# Reading a minibinder interface on FK506-binding protein 1

A tryptophan lines the hydrophobic pocket of our target, FK506-binding protein 1 from leotiomyceta. The structures here are modeled, so every effect on binding is a prediction rather than a measurement.

Target: MGVEKTIITQGSGPSPQVGQKVTMEYTGWLQKEDGTKGDQFDTSVGRGDFVVNIGVGQVIKGWDEGVTQMKLGEKATLHISPDYGYGPRGFPGAIPPNSTLIFDVELKKIG

Starting binder: QRPERPRADIYVYREGHFILRVYDEEGELLLEEEVEEPLESYEEAREYLRRIAEEYFGRAEEEFPIYVRFI

In silico complex, binder last:
């Protein structure tokens, strides 16, 4: 499966509909061979929350599929396979080829 | 935690696809567009961002952050 979500903190609100604007806090790591968090490649903490229309191909597939299943206020961990991330090419200097990604995410706002 | 503003970000959201966003000091989105230039590495993406930030804010390298984002 391309993305697996594990709840850290339950939300109590609605889930975003496809195309809705969401406001997210996130941190991303490369997954190590043992399945744990490796090197951090990005974070929104201290850099401003991330705003995007979800479910419409404006983020990697793992986010489109994972975040639309979250509830407002939920914090979760997403494990994203390479084909739902940056694939066999990665992005030189930041994401190695065929990287599995781990994101901790918080759905802070819908709309 | 306090968000940083103003800023210029580039989002690497799929292989070969990049979106530029430029925000003002109040966090308001000034520009959003797909980047036409093929950016092949983190260093190229940062250099592109430095050019854009200078265009919008003058000497932006020392005055506000630029970020390459992976989401």

The binder's last residue, I71, sits against that tryptophan, target W63. Substitutions always refer to the binder, and each design is compared with the working design, the best so far.

## Y11A/F70Y

Problem: What happens when Y11A/F70Y shrinks a strand residue and adds a hydroxyl near the C-terminus?

Solution: The design underperforms badly in silico, with no reliable placement. Y11 had covered target F50, and F70 lay among target F41, Y86, F91, A94 and I95. Lost packing or a buried hydroxyl could be responsible.

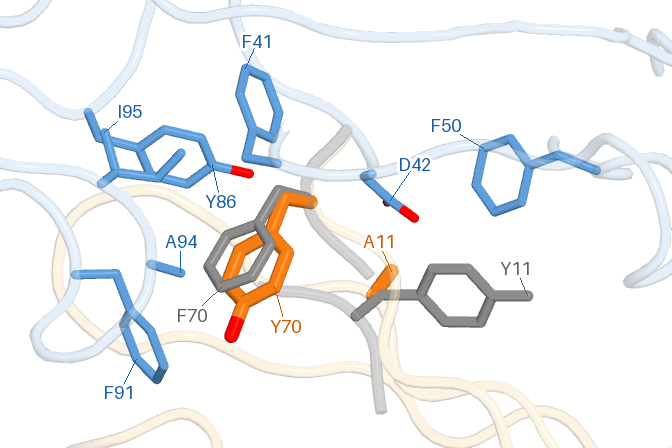
F70Y and Y11A near target F41, F50 and F91, with old side chains gray, new ones orange and target residues blue. Here and below, any dashes link polar atoms that lie close in one sampled model; the discussion ignores those that don't recur across predictions.

## P3F

Problem: Does P3F, in the N-terminal loop, matter?

Solution: Predicted binding is essentially unchanged. Proline touched target G48, while phenylalanine finds no lasting partner, suggesting a dispensable contact. We keep proline.

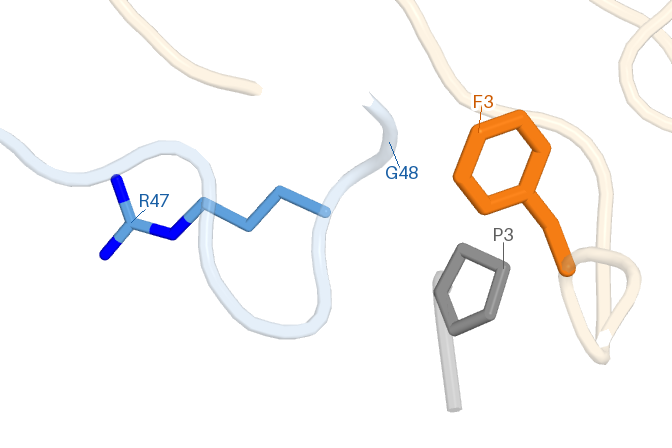
P3F near target R47 and G48, with the old binder overlaid on the new pose.

## Y13I/V68Y

Problem: How do the strand substitutions Y13I/V68Y fare?

Solution: They are predicted to diminish binding, and the pose becomes uncertain. Y13 had met target Q58, V59 and I60, whereas V68 only grazed target D42. Neither substitution can be blamed alone.

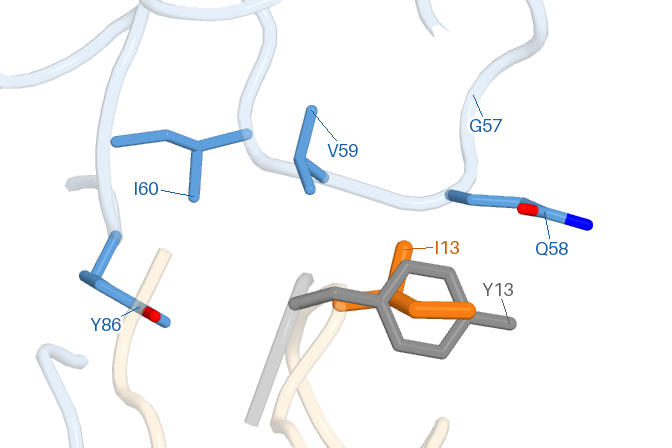
Y13I beside target Q58, V59 and I60.

## I71V

Problem: What does trimming the last side chain with I71V do?

Solution: It is predicted to boost binding and enters the working design. Like isoleucine, valine contacts target Y26, F50, V59 and W63, with backbone hydrogen bonds to target I60 and Y86. The smaller group may fit more comfortably, though the contacts do not establish why.

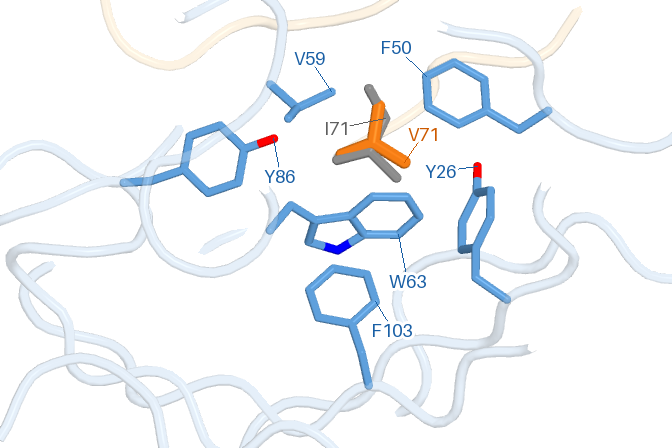
I71V among target Y26, F50, V59 and W63.

## R14Q/L39T/F70W

Problem: What follows from the loop substitutions R14Q/L39T/F70W?

Solution: Predicted binding falls sharply, and no dependable pose emerges. R14 and L39 had only brushed the target, while F70 was well enclosed. Tryptophan may crowd that space, but it is not tested alone.

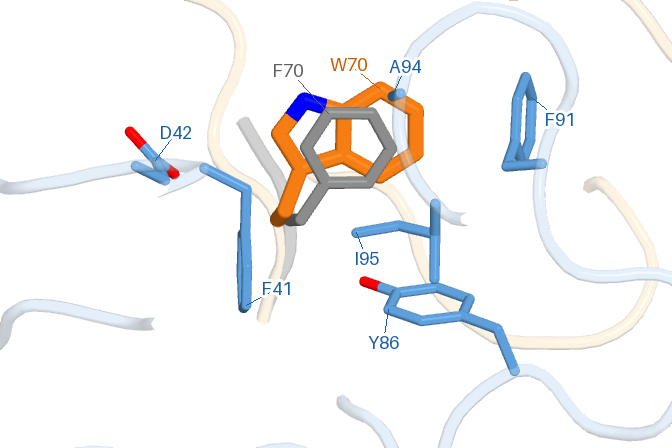
F70W near target F41, Y86 and F91.

## R14N/S41L/Y42L

Problem: And R14N/S41L/Y42L, which reaches the start of the binder's helix?

Solution: This design underperforms heavily in silico and cannot be placed with confidence. S41 and Y42 had held the target's P92–A94 loop. Disturbing that grip, or losing arginine 14, might explain it.

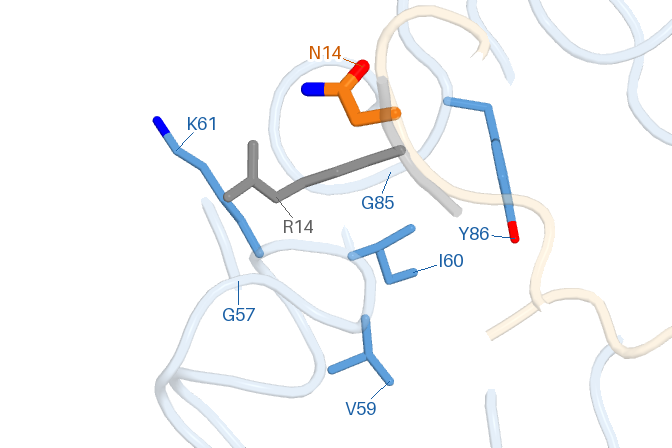
R14N near target G57, I60 and K61.

## H17K/F70L

Problem: What is the effect of H17K/F70L, in the second strand and the tail?

Solution: The design holds level in silico and is set aside. Residue 17 has no stable target contact either way. Leucine retains target F41, F91 and I95 but gives up Y86 and A94, so an aromatic ring seems optional.

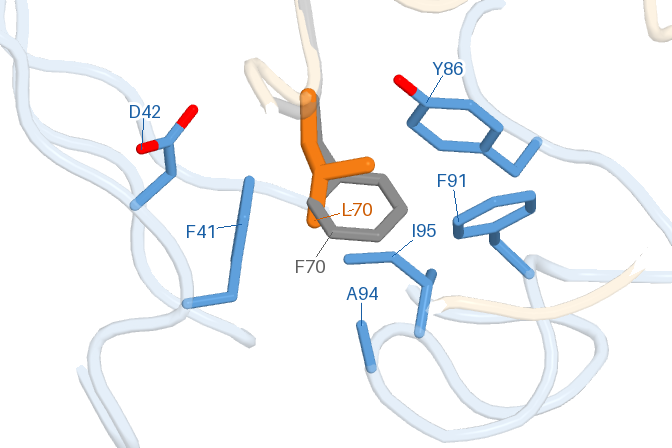
F70L near target F41, F91 and I95.

## S41T/F70L

Problem: What if that leucine comes as S41T/F70L?

Solution: Predicted binding barely moves, so the working design stays. Threonine rests on target P92 as serine did, and leucine makes the same contacts as in the previous design.

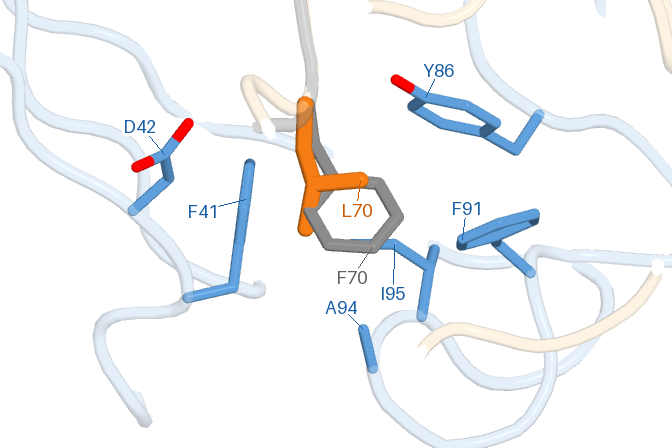
F70L beside target F41, D42 and F91.

## Y13T/E36D

Problem: How does Y13T/E36D, shortening a strand residue and a loop residue, compare?

Solution: It outperforms in silico, and both substitutions carry forward. Threonine keeps tyrosine's contact with target Q58, while residue 36 stays off the interface. Binder R14 gains a backbone hydrogen bond with target G57 and contact with K61. Perhaps the smaller neighbor lets it settle.

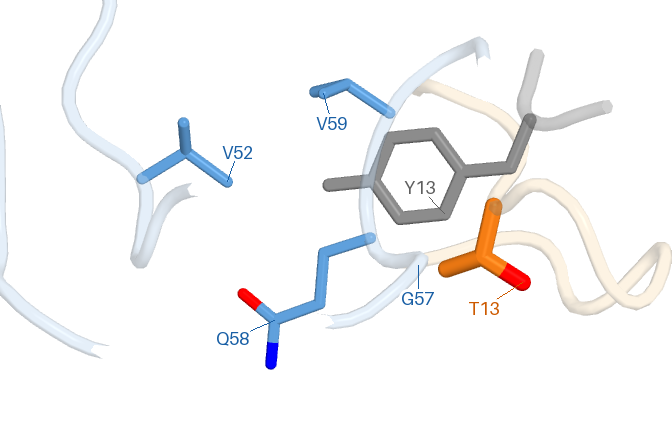
Y13T near target G57, Q58 and V59.

## P38K/S41T/F70L

Problem: What does P38K/S41T/F70L do on this background?

Solution: The trio is predicted to boost binding and joins the working design. T41 still meets target P92, and L70 keeps target F41, D42 and F91 while shedding Y86, A94 and I95. Residue 38 engages nothing steadily. Since S41T/F70L was neutral earlier, the gain may reflect P38K or the changed background.

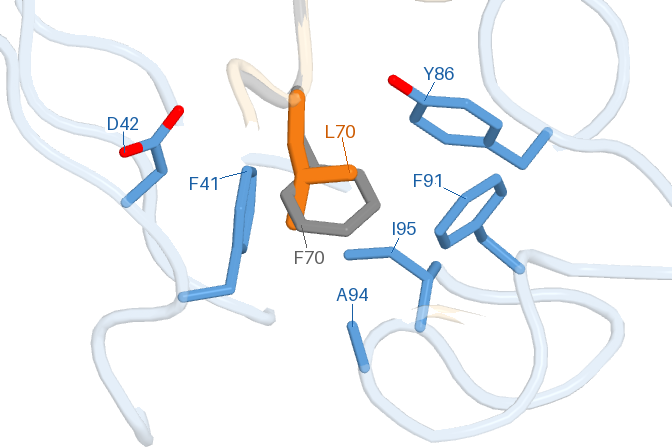
F70L with target F41, D42 and F91.

## R21Y/Y42F

Problem: What comes of R21Y/Y42F, in the second strand and the helix?

Solution: The pair is predicted to diminish binding greatly. R21's hydrogen bond to the target V51 backbone gives way to glancing tyrosine contacts with target V52 and Q58. F42 preserves tyrosine's contacts, making residue 21 the more visible suspect.

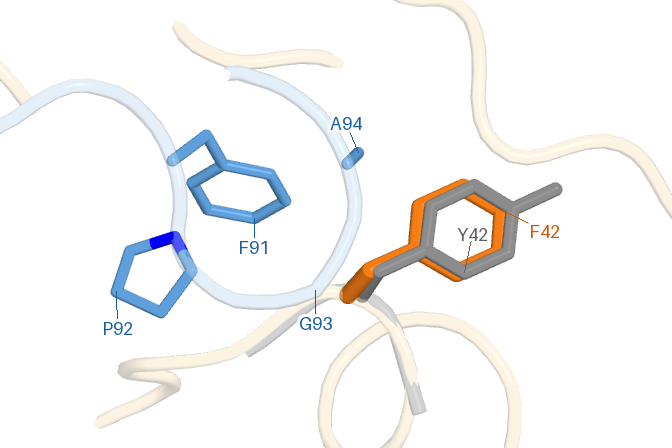
Y42F against target F91, P92, G93 and A94.

## V12N/Y67Q

Problem: How do the polar strand substitutions V12N/Y67Q perform?

Solution: The computed result is a near tie, and neither is kept. Q67 preserves tyrosine's contact with target R47 and adds hydrogen bonds to target Y26, D42 and the T43 backbone. N12 loosens valine's hold on target F91, so the effects may cancel.

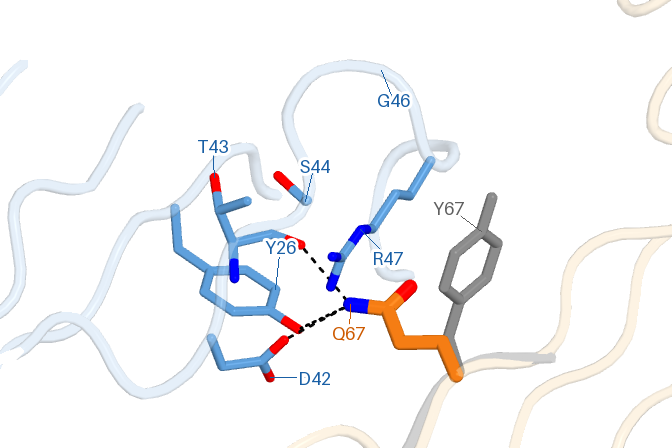
Y67Q near target Y26, D42, T43 and R47.

## R5L/Y42L

Problem: What about R5L/Y42L, placing leucines in the N-terminal loop and the helix?

Solution: It underperforms by a wide margin in silico. Residue 5 has no persistent target contact, and L42 reproduces tyrosine's contacts with target F91–A94. Binder R14 loses target I60, but the contacts hardly explain so large a drop.

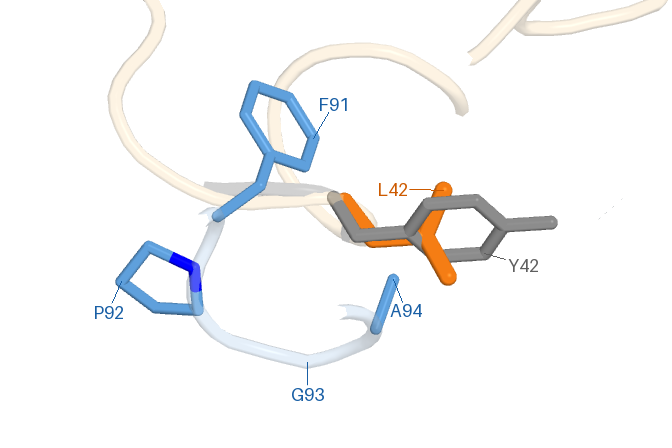
Y42L against target F91, P92, G93 and A94.

## Y11W/P65G

Problem: Where does Y11W/P65G, altering the first and last strands, lead?

Solution: It outperforms in silico and becomes the working design. Tryptophan stays on target F50, lets go of V52 and gains a hydrogen bond to the Q58 backbone, plausibly through its ring NH. Residue 65 remains off the interface, though glycine could contribute indirectly.

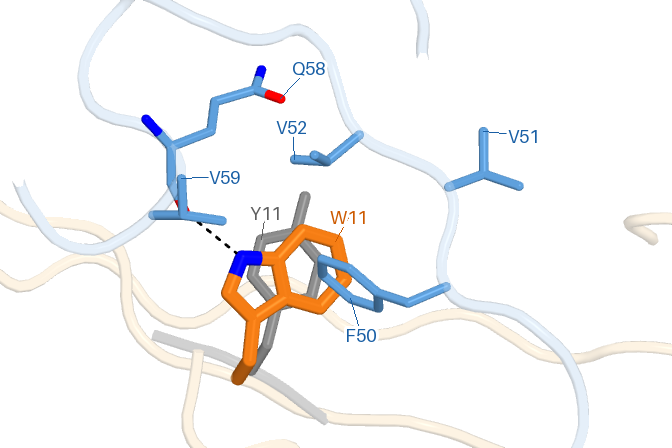
Y11W near target F50, V52 and Q58.

## A60R

Problem: Does adding a loop charge with A60R register?

Solution: Predicted binding stays about the same. Neither side chain holds a target contact, which probably explains the indifference. Alanine remains.

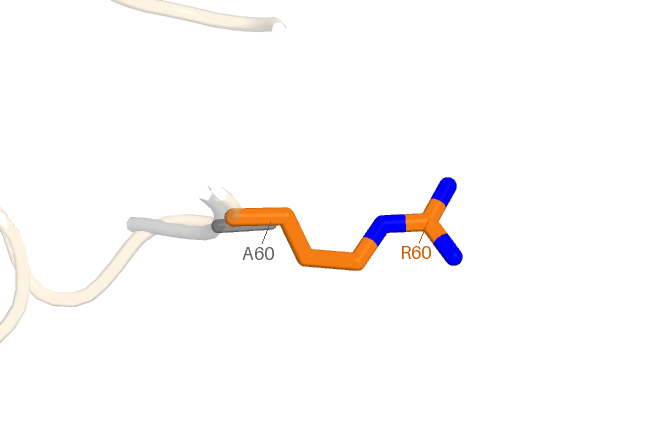
A60R, with no target residue close enough to draw.

## R21Q/V68Q

Problem: What results from the strand glutamines of R21Q/V68Q?

Solution: They are predicted to diminish binding severely. Q21 still hydrogen-bonds to the target V51 backbone, and Q68, like valine, only skims target D42. Elsewhere, binder F18 and T41 lose target F91 and P92, hinting at a shifted pose.

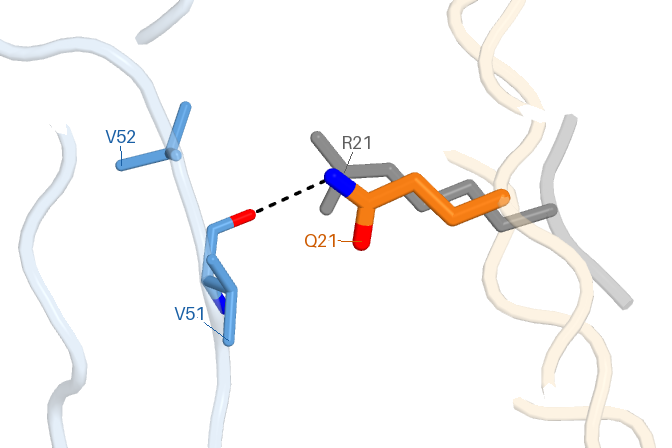
R21Q beside target V51 and V52.

## What the target asks of a binder

The best design carries Y11W/Y13T/E36D/P38K/S41T/P65G/F70L/I71V and far outperforms the start in silico, with a confidently modeled interface.

Final binder: QRPERPRADIWVTREGHFILRVYDEEGELLLEEEVDEKLETYEEAREYLRRIAEEYFGRAEEEFGIYVRLV

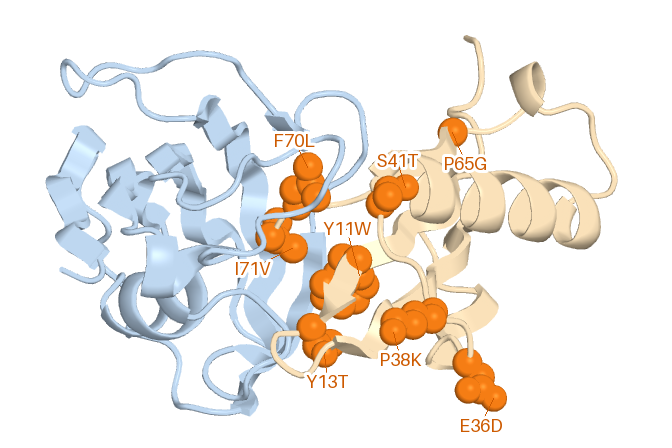
The final complex, target pale blue and binder pale orange, with side chains that differ from the start as orange spheres.

The predictions favor a compact hydrophobic tail: valine at binder position 71 against target W63, and leucine or phenylalanine at 70 against target F41 and F91. Backbone hydrogen bonds to target D42, I60 and Y86 hold this tail in the model.

Around it, they favor tryptophan at 11 over target F50, a small threonine at 13 beside target Q58, and serine or threonine at 41 on target P92. They also favor keeping Y42 on the target's F91–A94 loop, R21 at the target V51 backbone, and R14, which finally forms a salt bridge with target D64.

The modeled results argue against tyrosine or tryptophan at 70 and against replacing R14, R21, Y42 or V68. Each warning comes from combined substitutions, so individual blame remains uncertain.